# Designing a minibinder against legumin type B-like

The target is legumin type B-like, from Pentapetalae.

Target sequence: METDLSPKLAKKVYGGDGGAYYAWCPEELPMLRQGNIGAAKLALEKNGFALPRYSDSAKVAYVLQGSGVAGVVLPEKEEKVVAIKKGDAIALPFGVVTWWYNKEDTELVVLFLGDTKTGHKAGSFTDFYLTGSNGIWRCARY

Starting minibinder: MDEELVERFLERFRGKVDPSLFETLENAFEALRRAKSERSQYIYAVLAYILTSEILSEVTDEEDRELAKEVLRELQSVFQ

Modelled complex:
């Protein structure tokens, strides 16, 4: 039986004026479910701000394009605000709260890969937003 | 992993795709080649797969598309 090799691209999960967040679907890419790996990307336009969130999975963030600022808050630790640029990799331990901001003209694109073994759904991240009870994430412009 | 296939693919697409994406893809294949554990091989193969699939989605030349598909097929063997 031939495997379907047509492109299975990340799907928009949410977006707004400042950008959008996309995730690869484990239903379309079975290796994600089988291997307990989540994959997602965040794209922020100028003044785009990804609101603070945490995840049911530990991840690595890799900056594919652009530059900007990331906030990283570990439990019982002071917030770290880090400049980020193309080529940077940032470890995101389980339970970390992150926010992302692009003040530059070039679109900021960040790829996330993570182990979903401890998460709610194999091959998928479940993110939790500090700002809303409905759990809907919005990229906001500053 | 067919290293000749991967090298042919990378040479064909150098300069044809976004440099940052291409560098990430090169690094994924190098990491896959050097990986010592099945878990690491799996993770890097996933990374290489999704990036190659993004390239394929934007390519119209049939020979280039077929080369990219060969790479995807090769990566699929890691997931079996």
């Amino acid at each position: 039986m031939e495997t379907d090799l047509s492109p299975k691209l990340a799907k928009k999960v949410y977006g707004g004026d400042g950008g959008a967040y996309y995730a690869w679907c484990p239903e379309e890419l079975p290796m994600l479910r089988q291997g307990n790996i989540g994959a997602a990307k965040l794209a922020l336009e100028k003044n785009g701000f990804a609101l603070p969130r945490y995840s049911d999975s530990a991840k690595v963030a890799y900056v594919l394009q652009g530059s900007g600022v990331a906030g990283v808050v570990l439990p019982e630790k002071e917030e770290k605000v880090v400049a980020i640029k193309k080529g940077d990799a940032i470890a995101l331990p389980f339970g970390v709260v992150t926010w992302w901001y692009n003040k530059e003209d070039t679109e900021l694109v960040v790829l996330f890969l993570g182990d979903t073994k401890t998460g709610h759904k194999a091959g998928s991240f479940t993110d939790f937003y500090l700002t809303g009870s409905n759990g809907i994430w919005r990229c906001a412009r500053y | 992993m067919d290293e000749e296939l991967v090298e042919r693919f990378l040479e064909r697409f150098r300069g044809k795709v976004d440099p940052s994406l291409f560098e990430t893809l090169e690094n994924a294949f190098e990491a896959l080649r050097r990986a010592k554990s099945e878990r690491s091989q799996y993770i890097y193969a996933v990374l290489a797969y999704i990036l190659t699939s993004e390239i394929l989605s934007e390519v119209t030349d049939e020979e280039d598309r077929e080369l990219a598909k060969e790479v995807l097929r090769e990566l699929q063997s890691v997931f079996q």

Every structure and every effect on binding described here is a computational prediction, not a measurement.

## The third helix and the surface around target Ile37

Q: In the starting binder, Ile43 rests against target Ile37, while Val78 makes no lasting target contact. After Ile43Phe/Val78Ile, does the binder bind more or less avidly?

A: More avidly, the prediction says. Phe43 packs against target Leu113 instead, and Ile78 stays out of contact. Binder Val46 also reaches Leu113, and binder Leu47 meets target Tyr62. The larger ring probably fills this hydrophobic patch better, although neither mutation is tested alone. This design becomes the template, the best so far, on which further mutations are made.

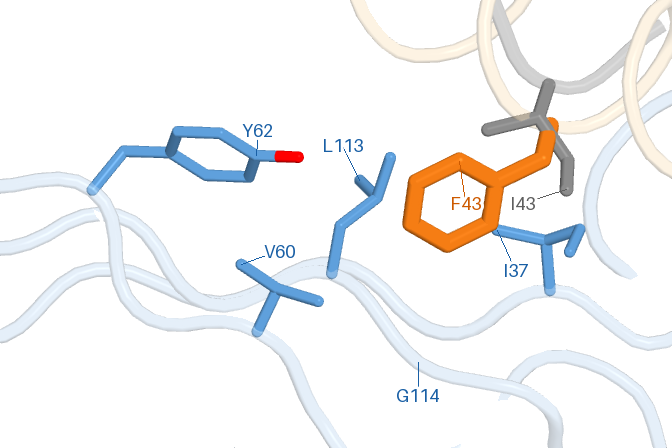
Ile43Phe near target Ile37, Tyr62 and Leu113, with the old side chain gray, the new one orange and target residues blue. These views use one predicted model apiece and draw its polar contacts as dashes; only those that persist from model to model count as bonds in the text.

Q: Binder Arg39 hydrogen-bonds to the backbone of target Gly35 and Asn36 and forms a salt bridge with target Asp115, close to the like charge of target Lys117. Would Arg39Met disrupt binding?

A: Yes, predicted binding is disrupted. Met39 only leans on Asp115. A neutral side chain avoids repulsion from Lys117, but that apparently does not repay the lost salt bridge and hydrogen bonds. The template keeps Arg39.

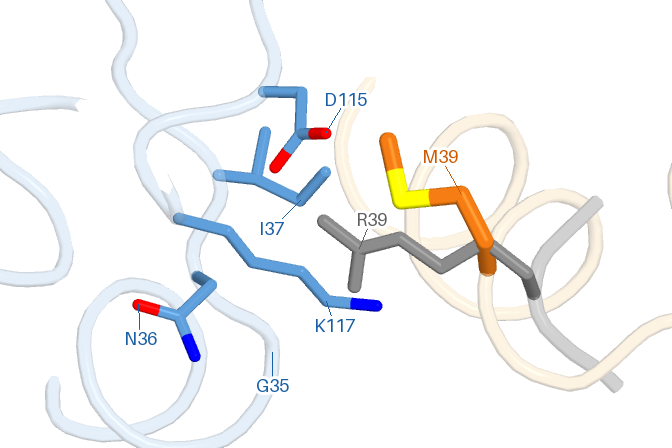
Arg39Met with target Gly35, Asn36, Asp115 and Lys117.

Q: Binder Tyr49 lies against target Met31. Does Tyr49Met compromise recognition of the target?

A: Yes, recognition is predicted to suffer badly. Met49 still touches Met31, but binder Tyr42 loses its hydrogen bond to that residue's backbone. A flat, rigid ring may brace this region better than a flexible chain, though the contacts only partly explain so large a drop. Tyr49 stays.

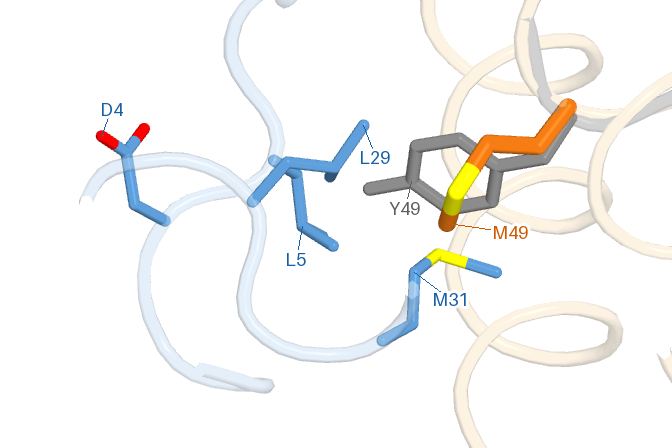
Tyr49Met with target Leu5, Leu29 and Met31.

Q: Binder Val17 sits in a loop without a stable target contact. Binder Tyr42 hydrogen-bonds to the backbone of target Met31 and Gly35 and packs against them and Ile37. Would Val17Gly/Tyr42Arg be considered an affinity-maturing change?

A: No, it sharply erodes predicted affinity and is dropped. Gly17 stays out of contact. Arg42 bonds to the backbone of target Gln34 and touches Gly35, but leaves Met31 and Ile37. Arginine probably cannot replace the ring's hydrophobic packing, though glycine could also loosen the binder's loop.

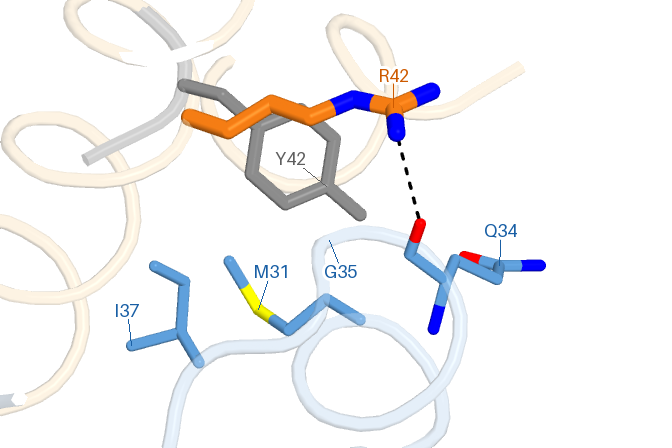
Tyr42Arg with target Met31, Gln34, Gly35 and Ile37.

## The target's N-terminal stretch and the central patch

Q: Binder Leu56 contacts target Pro7. After Leu56Tyr, does the binder bind more or less avidly?

A: Apparently neither; computed binding looks unchanged. Tyr56 also covers Pro7, suggesting that an aliphatic or an aromatic surface will serve. Binder Ser20 and Thr24 lose contact with target Leu64, as they do in the three preceding designs, so that loss alone is unlikely to explain those setbacks. The template keeps Leu56.

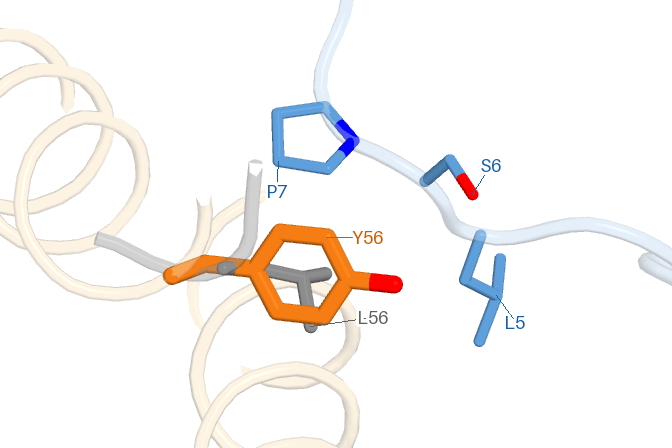
Leu56Tyr with target Leu5, Ser6 and Pro7.

Q: On the binder's fourth helix, Leu72 touches target Leu5 and Phe79 touches target Met31. Would Leu72Trp/Phe79Leu disrupt binding?

A: Yes, modelled binding is severely disrupted. Trp72 and Leu79 keep the same partners, but binder Leu56 leaves target Pro7, and binder Tyr42 loses its packing with Met31 and its hydrogen bond to target Gly35. Adding bulk at one site while removing it at another may change how the helices sit. The blame cannot be divided, and neither mutation is kept.

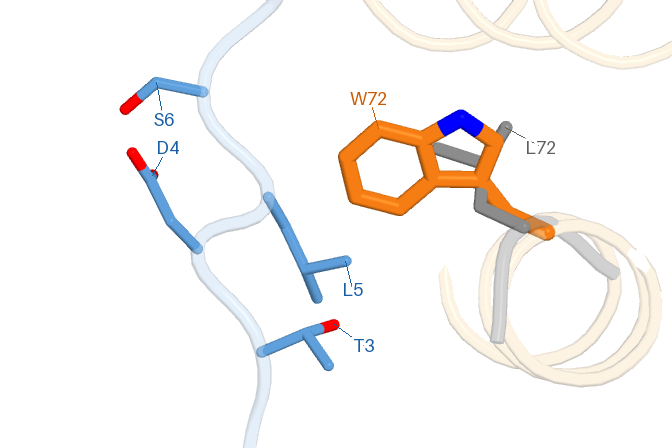
Leu72Trp with target Thr3, Asp4, Leu5 and Ser6.

Q: Binder Val46 nestles against target Ile37 and Leu113, and binder Leu56 against target Pro7. Does Val46Glu/Leu56His compromise recognition?

A: Yes, predicted recognition is heavily compromised. The binder can no longer be placed reliably, so no new contacts can be read. Burying a carboxylate among hydrophobic side chains is costly, which makes Glu46 the likelier cause, but His56 is not cleared. The template is unchanged.

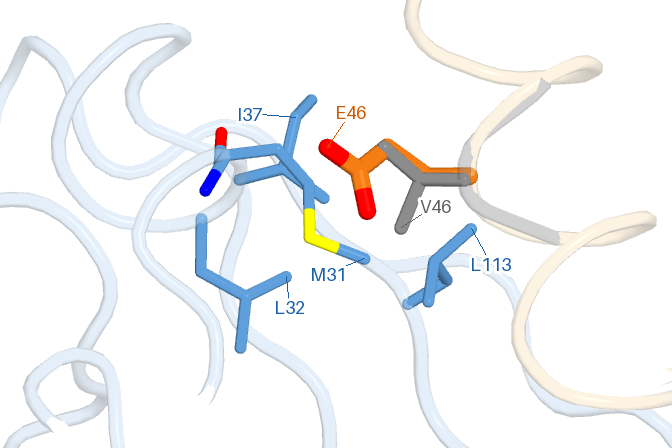
Val46Glu, laid onto the template's pose, with target Met31, Leu32, Ile37 and Leu113.

## The target's strands, from Leu64 to Leu113

Q: Ser20, in the binder's second helix, hydrogen-bonds to the backbone of target Leu64 and touches target Lys86. Would Ser20Gly be considered an affinity-maturing change?

A: Yes, it matures predicted affinity. Gly20 only grazes target Val63, Leu64, Lys86 and Gly87. However, binder Leu21 now forms a backbone-to-backbone hydrogen bond with Leu64, and binder Glu23 settles against Gly87. Removing the side chain probably lets the main chains approach each other. This design becomes the template, carrying Ile43Phe/Val78Ile with it.

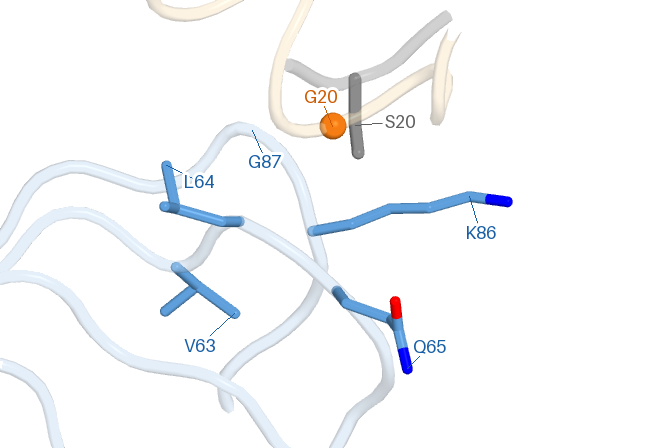
Ser20Gly with target Val63, Leu64, Lys86 and Gly87.

Q: Binder Ile50 packs against target Trp24, and binder Leu51 against target Leu64 and Leu111. After Ile50Thr/Leu51Ala, does the binder bind more or less avidly?

A: Far less avidly, by the prediction. Thr50 touches Trp24 and Leu111, but Ala51 has no lasting contact. The binder shifts, and its Leu21 loses the backbone bond to Leu64. Together, the smaller residues probably leave this hydrophobic surface underfilled. Both mutations are discarded.

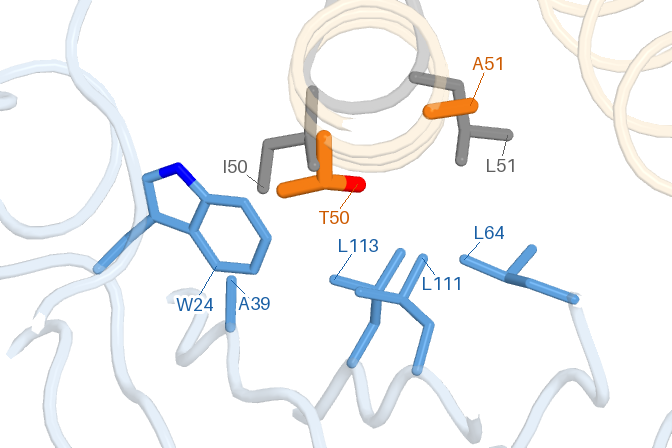
Ile50Thr/Leu51Ala with target Trp24, Leu64 and Leu111.

Q: Binder Phe43 and Val46 share target Leu113, and Val46 also meets target Ile37. Would Phe43Leu/Val46Tyr disrupt binding?

A: Yes, the predicted disruption is severe, and no trustworthy binding arrangement emerges. Tyrosine may be too large for the space that valine occupies, though losing the Phe43 ring may also matter. Both designs that replace Val46 lose a reliable placement, which points to that position without isolating it. The template stands.

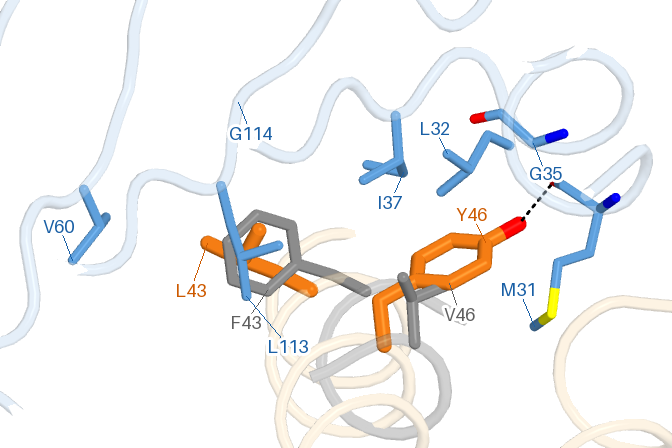
Phe43Leu/Val46Tyr with target Met31, Ile37, Val60 and Leu113.

## The target's loops at Leu5, Pro7 and Lys86

Q: Binder Arg73 lies against target Leu5. Does Arg73Val compromise recognition?

A: No, modelled recognition is essentially unaffected. Val73 also touches Leu5, so the contact seems to use arginine's carbon chain and not its charge. With nothing clearly gained, the template keeps Arg73.

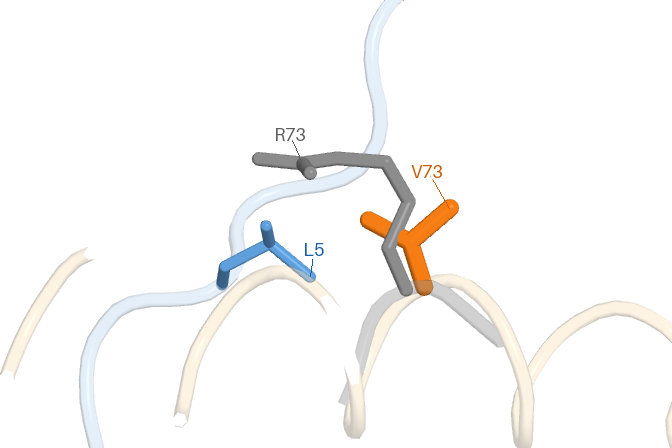
Arg73Val with target Leu5.

Q: Binder Pro19 only brushes target Lys86, while binder Arg73 contacts target Leu5. Would Pro19Asp/Arg73Tyr be considered an affinity-maturing change?

A: No, predicted affinity stays about flat. Asp19 packs against Lys86 and forms a salt bridge with it, and Tyr73 maintains the Leu5 contact. The ion pair may add little because water already stabilizes both charges well, although the two mutations could also offset each other. Neither is carried forward.

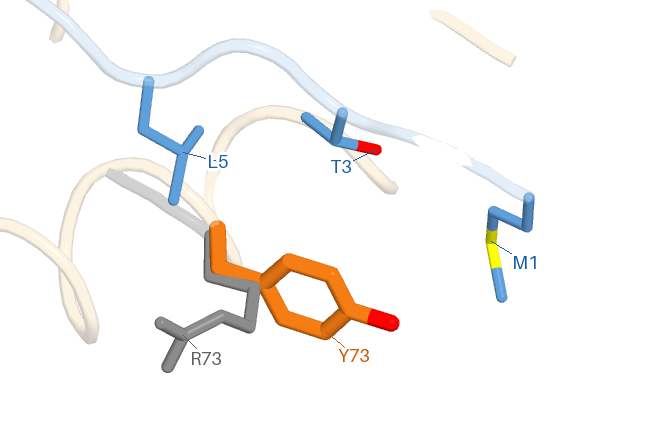
Arg73Tyr with target Met1, Thr3 and Leu5.

Q: Ser53, in the binder's third helix, makes glancing contact with target Pro7 and Lys8. After Ser53Pro, does the binder bind more or less avidly?

A: It is expected to bind much less avidly. Pro53 skims target Leu5, Ser6 and Pro7, while distant hydrogen bonds vanish: binder Leu21 to target Leu64, and binder Tyr42 to target Gly35. Proline lacks the amide hydrogen a helix needs, so it probably distorts the helix carrying most of the interface. Ser53 stays.

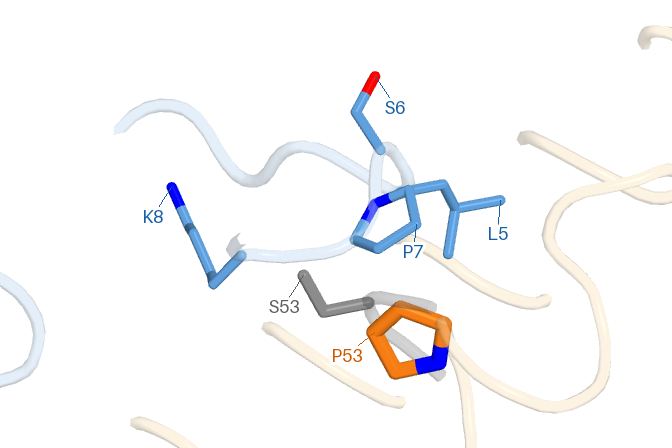
Ser53Pro with target Leu5, Ser6, Pro7 and Lys8.

## Around target Met31, Gly35 and Asp115

Q: Binder Leu21 bonds through its backbone to target Leu64. Binder Tyr42 hydrogen-bonds to target Met31 and Gly35 and packs against them and Ile37. Would Leu21Met/Tyr42Met disrupt binding?

A: Yes, computed binding is weakened. Met21 preserves the backbone bond, but Met42 makes no hydrogen bonds and only faint contact with Gly35 and Ile37. Position 42 is the likelier cause: methionine, like arginine earlier, does not reproduce tyrosine's mix of packing and polar contacts. The pair is not kept.

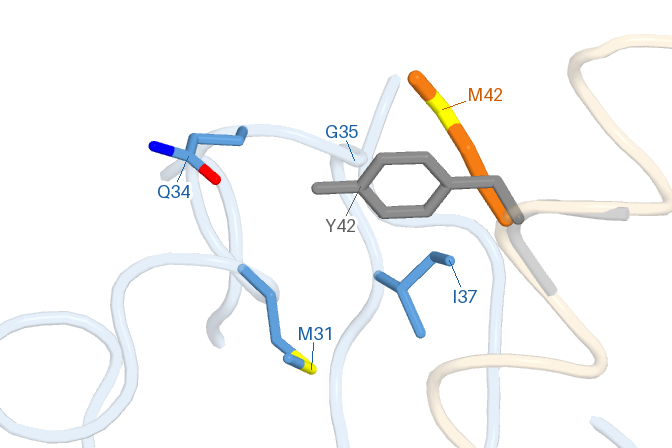
Tyr42Met with target Met31, Gln34, Gly35 and Ile37.

Q: In the current template, binder Arg39 still engages the backbone of target Gly35 and Asn36 and the charge of target Asp115. Does Arg39Ala compromise recognition?

A: Yes, predicted recognition falls steeply. Ala39 just reaches target Lys117, and arginine's polar contacts are gone, as is the backbone bond from binder Leu21 to target Leu64. Together with Arg39Met, this suggests that the long, charged side chain anchors this end of the helix. Arg39 stays.

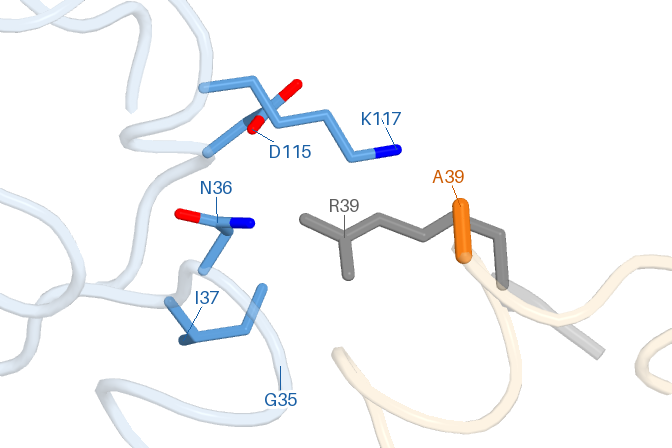
Arg39Ala with target Gly35, Asn36, Asp115 and Lys117.

Q: Binder Ser57 sits against target Pro7 and Leu9, and binder Phe79 against target Met31. Would Ser57Ile/Phe79Met be considered an affinity-maturing change?

A: No, computed affinity stays roughly level. Ile57 and Met79 keep the same partners, while binder Tyr42 loses its packing with Met31. Both sites seem to accept these substitutes, unless a gain hides a loss, so a ring at position 79 does not appear essential. The template is retained.

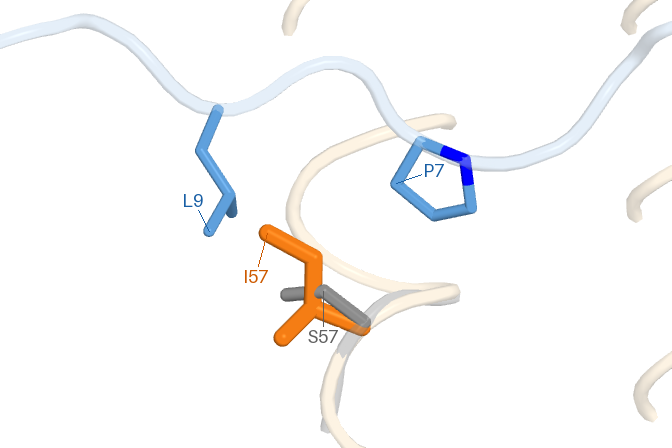
Ser57Ile with target Pro7 and Leu9.

Q: Binder Arg39 holds target Gly35, Asn36 and Asp115, and binder Ile50 rests on target Trp24. After Arg39Trp/Ile50Met, does the binder bind more or less avidly?

A: Much less avidly, as modelled. Trp39 lies against Asp115 without the salt bridge or backbone hydrogen bonds, while Met50 touches target Trp24 and Leu29. The single mutations at position 39 make the loss of arginine the probable cause, though Met50 may contribute. Neither is adopted.

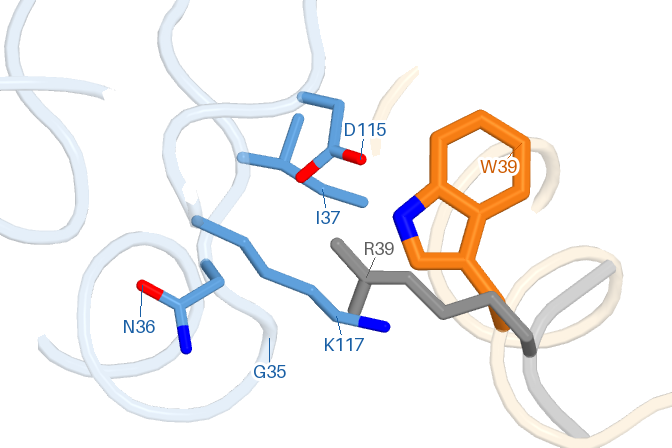
Arg39Trp with target Gly35, Asn36, Asp115 and Lys117.

## The whole interface

The best design is the start plus Ser20Gly/Ile43Phe/Val78Ile. Its predicted binding is far better than that of the starting design, and its interface is modelled with confidence.

Final sequence: MDEELVERFLERFRGKVDPGLFETLENAFEALRRAKSERSQYFYAVLAYILTSEILSEVTDEEDRELAKEVLRELQSIFQ

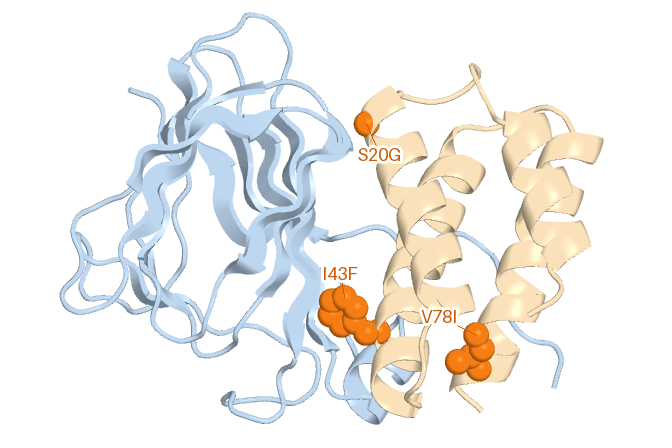
The final complex, with the target pale blue, the binder pale orange and the side chains that differ from the start as orange spheres.

The predictions favor a binder whose third helix combines polar anchors with close hydrophobic packing. Binder position 39 does best as arginine, pairing with target Asp115 and bonding to the backbone of target Gly35 and Asn36. Tyrosine is favored at binder position 49 and, on the evidence of paired mutations, at 42, both beside target Met31. Against target Trp24, Ile37, Leu111 and Leu113, the favored binder set is aromatic Phe43, compact Val46 and the larger aliphatic Ile50 and Leu51, though none is tested alone. In the second helix, glycine at position 20 appears to let the backbone reach target Leu64.

The predictions are more permissive at binder positions 56 and 73, and perhaps 19, 57 and 79, where some substitutes keep or add contacts without a clear gain. They argue against removing Arg39, replacing either tyrosine, putting charge or bulk at position 46, shrinking positions 50 and 51 together, combining Trp72 with Leu79, or placing proline within the third helix.